Side-chain variants of a minibinder against a ribonuclease P protein

The target is the ribonuclease P protein component from Erysipelotrichia: MKKTNRVTANNDFAKIVKTGMTKKNESFTIHVLANELKKTRIGISVSSRLGSAIKRNKIKRQVRAMCDALIDYNFLSVDIVIVVKKQFMLNDFWQNKELLQFLLTLKRGT

The starting design is a minibinder of 83 residues: QLSEEQKKRLRLLGHDLFVAAFNKLRKARKEKSQTKKEFLKQARKDFDAMAKKYGVSPENSKDAREAIIAFLAFLWDGDLDDQ

This is the structural model for those sequences.
Amino acid sequence: MKKTNRVTANNDFAKIVKTGMTKKNESFTIHVLANELKKTRIGISVSSRLGSAIKRNKIKRQVRAMCDALIDYNFLSVDIVIVVKKQFMLNDFWQNKELLQFLLTLKRGT
Amino acid sequence: QLSEEQKKRLRLLGHDLFVAAFNKLRKARKEKSQTKKEFLKQARKDFDAMAKKYGVSPENSKDAREAIIAFLAFLWDGDLDDQ
Repeated sequence: MKKTNRVTANNDFAKIVKTGMTKKNESFTIHVLANELKKTRIGISVSSRLGSAIKRNKIKRQVRAMCDALIDYNFLSVDIVIVVKKQFMLNDFWQNKELLQFLLTLKRGT
Repeated sequence: QLSEEQKKRLRLLGHDLFVAAFNKLRKARKEKSQTKKEFLKQARKDFDAMAKKYGVSPENSKDAREAIIAFLAFLWDGDLDDQ
């Protein structure tokens, strides 16, 4: 995931979470808000309650890898904040990837 | 195979359609002005009209259209901006 495809500004992150449309399952909550940037941006939120900084960074890397496999960042104009839930820690990588794919309903472009 | 020009047009179509359709989705949900079925039917018409305007044939835009419509259908069932 390139830095240009990340939601980095705190104000942007807060806007997406507060005003976006919400979908969820056992491992994730996503917040979706259209942007005018002609690209997809992903923000990843991992609560400090899920573990140490090292563990949380590992979770973020796993979710970024899932997004890179699932998303064509150049197809839509959308911001998505992905909030990782406690059940993520109990599921394996492939279970979580399938759960994320289901919430995104987006496929990599041709 | 799509040409580089056709790929560019398809990308622009996807960007513009999605932004417009997402805003309409939120408004229709908030105002209860359309059913899901009515919204998605109009979104397909809007996509096809915009594709024609961008010079993208139905054959070349069909997969993109259905991907966007599926995502809008999924978002329709989501929660609005309330906590």

All structures and outcomes described here are computed predictions, and none has been measured. In the starting model, the binder's first and third helices lie across a site that includes target strand residues Met21, Val32 and Ala34 and a target loop running from Asn74 to Ser77. A binder loop following the third helix meets target Met21 and Thr22. Each design carries one mutation and is compared with its parent, the best design up to that point.

The Phe18 to Thr variant is predicted to bind less tightly than the parent. In the binder's first helix, Phe18 rests against target Ala34, Leu76, Ser77 and Val78. The variant yields no reliable bound structure, but threonine is probably too small to replace the ring.

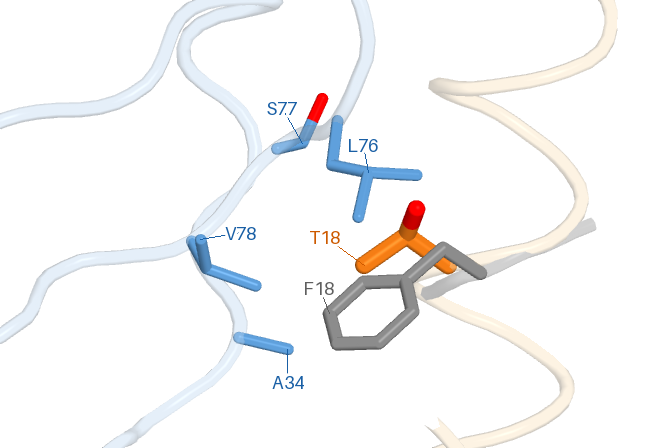
Binder Phe18 to Thr beside target Ala34, Leu76, Ser77 and Val78, with the old side chain gray, the new one orange and target residues blue. These views use one predicted model apiece and draw its polar contacts as dashes; some don't hold up in repeat predictions, and the text doesn't count them.

Changing the same Phe18 to Asn weakens the modelled interaction. Again the binder cannot be placed with confidence. A short, polar amide is plausibly a poor partner for this largely nonpolar patch, and phenylalanine stays.

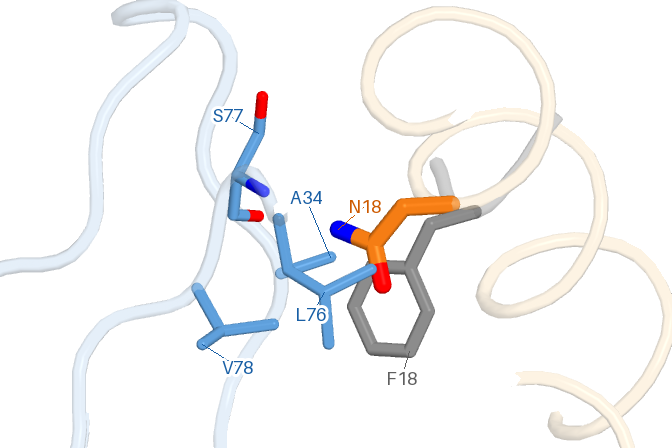
Binder Phe18 to Asn, with target Ala34, Leu76, Ser77 and Val78.

The Asp81 to Glu design is about equal to the parent in predicted binding. The aspartate, in the binder's final loop, has no persistent partner, whereas the longer glutamate reaches target Thr19. That contact brings no evident benefit, and the mutation is not kept.

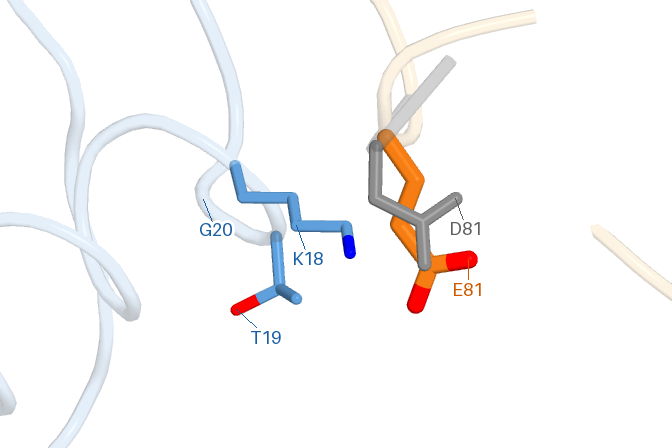
Binder Asp81 to Glu, with target Lys18, Thr19 and Gly20.

The calculations indicate that Arg11 to His is roughly neutral toward complex formation. This first-helix arginine only grazes target Asn74 and Phe75, and histidine grazes Asn74 alone. Although binder His15 gains a hydrogen bond to target Ser77, position 11 appears peripheral, and the parent stands.

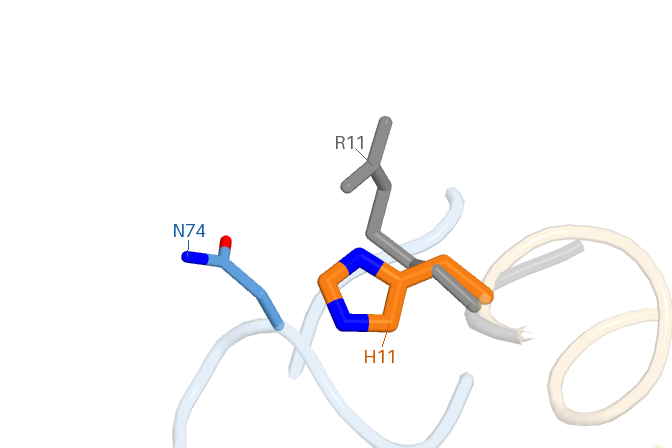
Binder Arg11 to His, with target Asn74.

The His15 to Gln variant is predicted to bind far more tightly than the parent. Histidine, in the first helix, lies against target Lys38 and Leu76 and hydrogen-bonds to the backbone of Asn74. Glutamine preserves these contacts, touches target Ser77 and also bonds to the backbone of Lys38. Its flexible amide, both donor and acceptor, seems well suited to bridging these target loops. Elsewhere, binder Asp16 gains a salt bridge with target Lys38 and binder Phe74 a backbone hydrogen bond to target Lys23, while binder Phe18 loses target Ser77. This design becomes the parent.

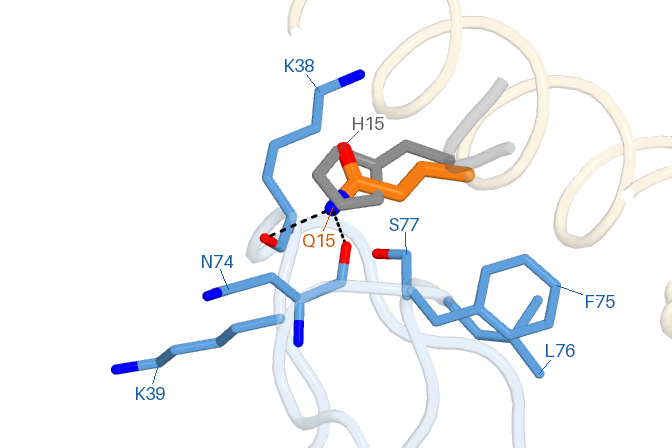
Binder His15 to Gln, with target Lys38, Asn74, Leu76 and Ser77.

Mutating Val19 to Ile greatly weakens the computed interaction. Valine, in the first helix, just brushes target Ala34, Asn35 and Ser77. Isoleucine settles against Ser77, while binder Arg26 loses contact with target Met21. Even one added carbon may shift how the helix sits, and valine is retained.

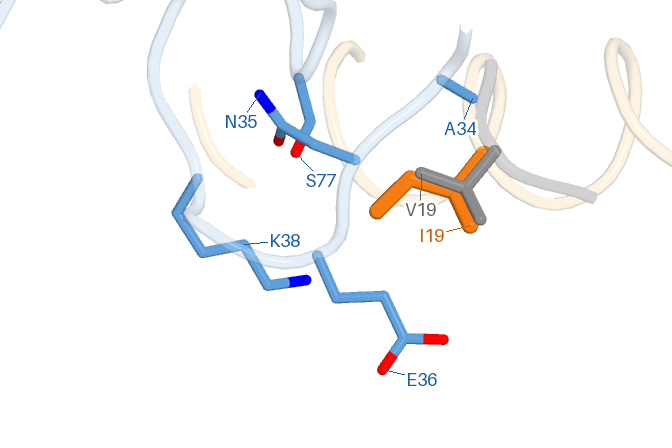
Binder Val19 to Ile, with target Ala34, Asn35, Glu36, Lys38 and Ser77.

The Val19 to Phe design is expected to be a much weaker binder than the parent. The ring makes fuller contact than valine, lying against target Ala34, Asn35 and Glu36, but binder Asp81 loses the contact it has with target Thr19 in this parent. Bulk here may come at the expense of fit elsewhere.

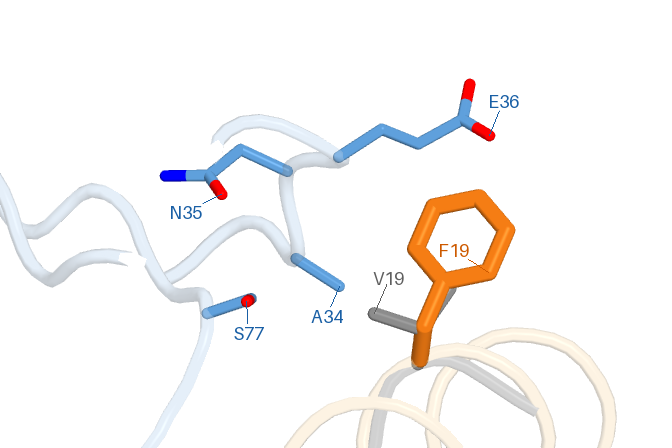
Binder Val19 to Phe, with target Ala34, Asn35, Glu36 and Ser77.

In the calculations, Phe18 to His strongly disfavors complex formation. The parent's ring covers target Ala34, Leu76 and Val78, and no dependable arrangement emerges for the variant. Histidine is aromatic but smaller and more polar, so, taken with threonine and asparagine, it suggests a need for a large hydrophobic side chain.

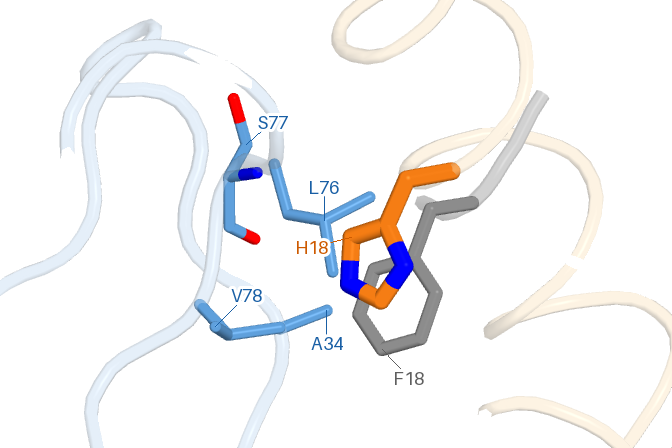
Binder Phe18 to His, with target Ala34, Leu76, Ser77 and Val78.

The Leu75 to Tyr variant is predicted to bind far less tightly than the parent. Leucine, in the third helix, touches target Val32. Tyrosine keeps that contact, reaches target Lys23 and Ile30 and hydrogen-bonds to the backbone of Leu103, while binder Asp81 meets target Lys18. These added contacts do not explain the result, and leucine stays.

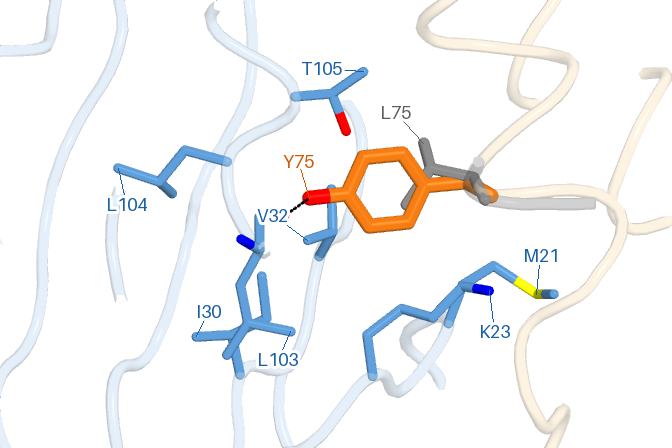
Binder Leu75 to Tyr, with target Lys23, Ile30, Val32 and Leu103.

The effect of Phe71 to Gln is to weaken the modelled interaction. This third-helix ring sits among target Val32, Leu76, Leu104 and Leu106. Glutamine still touches Leu76 and Leu106 and bonds to the target backbone at Leu104 and Thr105. Target Ala34 gains binder Val19 but loses Phe18, and binder Ile68 and Asp81 part from target Leu76 and Thr19, respectively. The hydrogen bonds apparently cannot repay the lost hydrophobic packing.

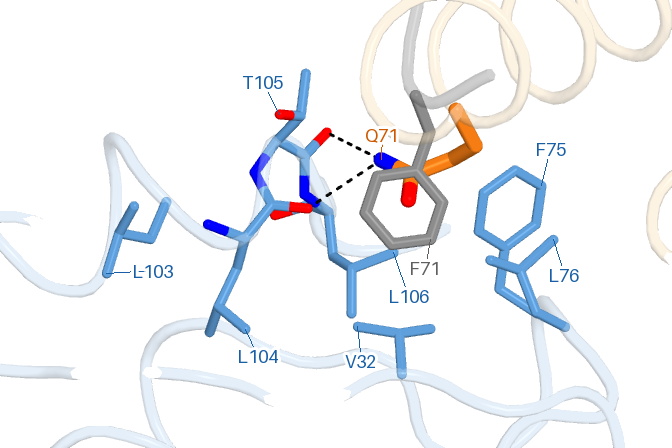
Binder Phe71 to Gln, with target Val32, Leu76, Leu104, Thr105 and Leu106.

The Asp81 to Asn design is a stronger predicted binder than the parent. Where aspartate leans on target Thr19, asparagine hydrogen-bonds to target Thr22, and binder Arg26 now lies against Thr19. Since glutamate makes little difference in the earlier parent, the gain may come from replacing a charged group with a neutral amide able to donate a hydrogen bond. Asn81 is carried forward with Gln15.

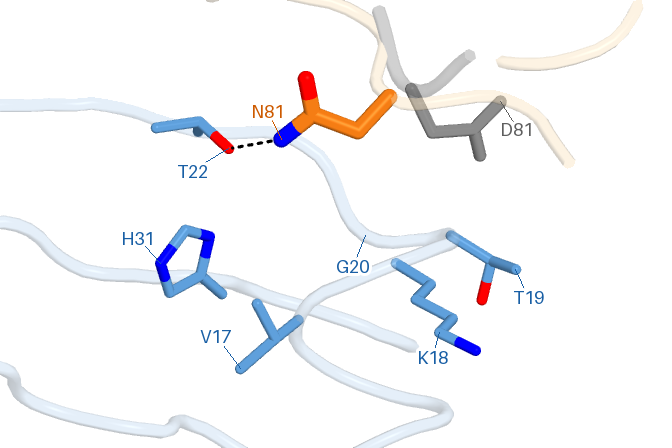
Binder Asp81 to Asn, with target Thr19, Gly20 and Thr22.

The calculations indicate that Asp16 to Phe strongly disfavors binding. The first-helix aspartate forms a salt bridge with target Lys38, whereas phenylalanine finds no lasting partner. Binder Arg26 also stops packing against target Thr19, and binder Phe74 loses its backbone bond to target Lys23. The charge pair probably helps seat the binder, and aspartate is kept.

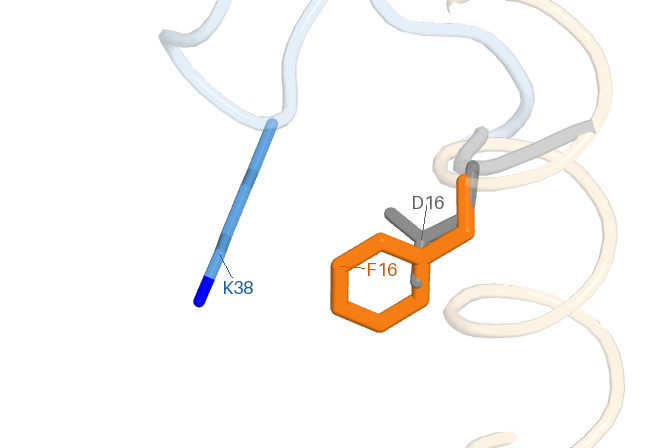
Binder Asp16 to Phe, with target Lys38.

The Val19 to Arg variant is expected to bind much less tightly than the parent. Arginine exchanges valine's glancing contacts for contact with target Glu36, without forming a salt bridge, and the bridge between binder Asp16 and target Lys38 disappears. A long, positive side chain may disturb that neighboring pair.

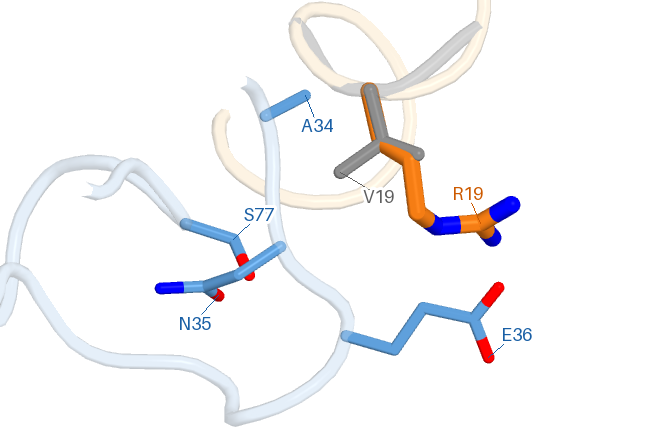
Binder Val19 to Arg, with target Ala34, Asn35, Glu36 and Ser77.

Val19 to Ile, now made in the parent carrying Asn81, again greatly weakens the predicted interaction. As before, isoleucine presses on target Ser77 and binder Arg26 loses target Met21, so the penalty appears with either residue at binder position 81.

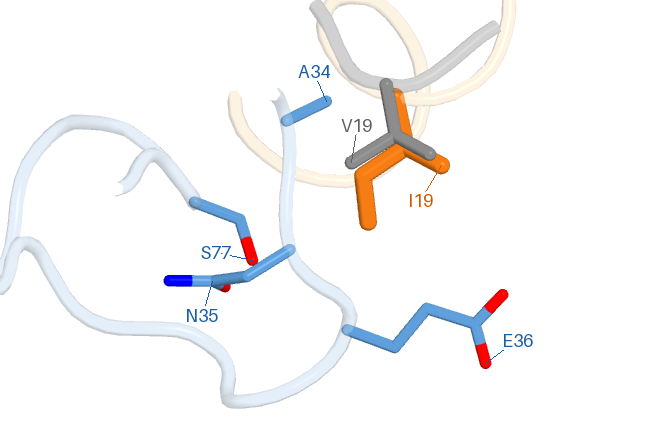
Binder Val19 to Ile, with target Ala34, Asn35, Glu36 and Ser77.

The Val19 to Asn design is computed to be a far weaker binder than the parent. In place of valine's light touch, asparagine hydrogen-bonds to the backbone of target Asn35, and binder Asn81 gains a bond to the backbone of target Val17. The contacts leave the loss unexplained. Asparagine is close to valine in size, so shape or polarity may matter as well as bulk, and valine remains.

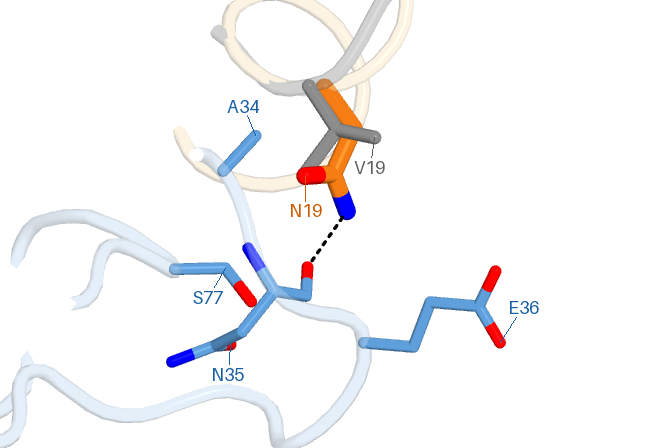
Binder Val19 to Asn, with target Ala34, Asn35, Glu36 and Ser77.

According to the calculations, Gly14 to Asn favors complex formation. Glycine, in the first helix, scarcely reaches target Phe75 and Leu76, while asparagine supplies a side chain that rests on Phe75. The benefit may come from filling that space or from steadying the helix by removing a flexible glycine. This design becomes the parent.

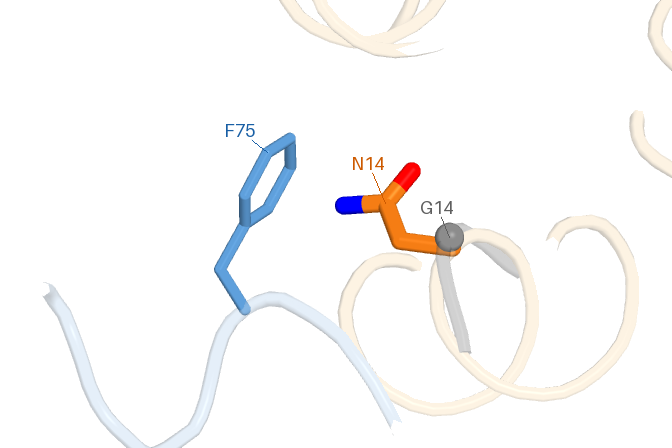
Binder Gly14 to Asn, with target Phe75.

The Phe22 to Tyr variant is predicted to bind about as tightly as the parent. From the first helix, either ring covers target Met21, Val32, Leu33 and Ala34, and the hydroxyl adds hydrogen bonds to the backbone of Met21 and Val32. Binder Phe71 gains contact with target Leu106, but binder Arg26 loses target Met21 and Leu33. Gains and losses may cancel, and the mutation is not kept.

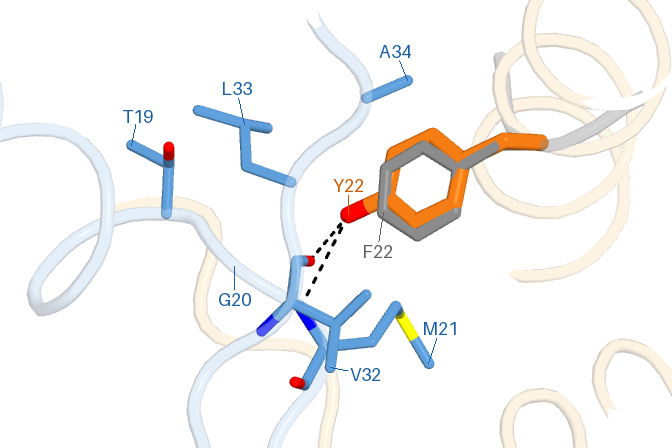
Binder Phe22 to Tyr, with target Met21, Val32, Leu33 and Ala34.

The best design of the series combines Gly14 to Asn, His15 to Gln and Asp81 to Asn. It is predicted to bind far better than the starting design, and its interface is modelled with confidence. Its sequence is: QLSEEQKKRLRLLNQDLFVAAFNKLRKARKEKSQTKKEFLKQARKDFDAMAKKYGVSPENSKDAREAIIAFLAFLWDGDLNDQ

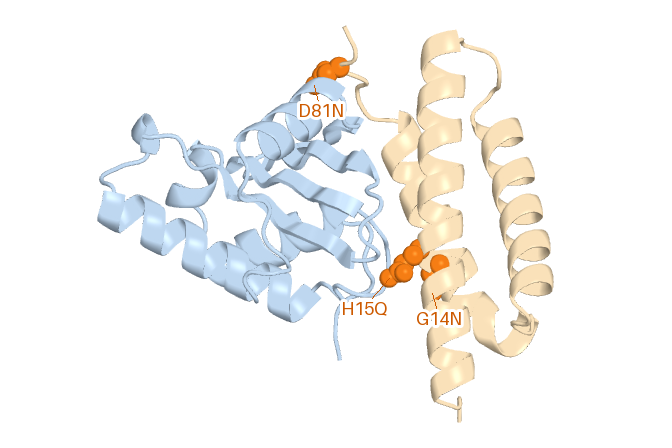
The whole final complex, with the target pale blue, the binder pale orange and the side chains that differ from the start as orange spheres.

Against this target, the predictions favor a hydrophobic center bordered by well-placed polar groups. Binder positions 18 and 71 do best with phenylalanine, set against the target surface around Val32, Ala34 and Leu76, while position 22 accepts phenylalanine or tyrosine over target Met21 and Val32. Around these, the models prefer glutamine at binder position 15 to bridge the target backbone at Lys38 and Asn74, aspartate at 16 to pair with target Lys38, asparagine at 14 against target Phe75, and asparagine at 81 to bond with target Thr22.

The predictions disfavor smaller polar residues at binder positions 18 and 71, a nonpolar ring in place of the acid at 16, and tyrosine in place of leucine at 75. They also favor leaving binder Val19 alone: it hardly meets the target, yet every larger or more polar replacement tried fares far worse. Added contacts and hydrogen bonds are therefore an unreliable guide to predicted binding, and each is best weighed against what changes across the rest of the interface.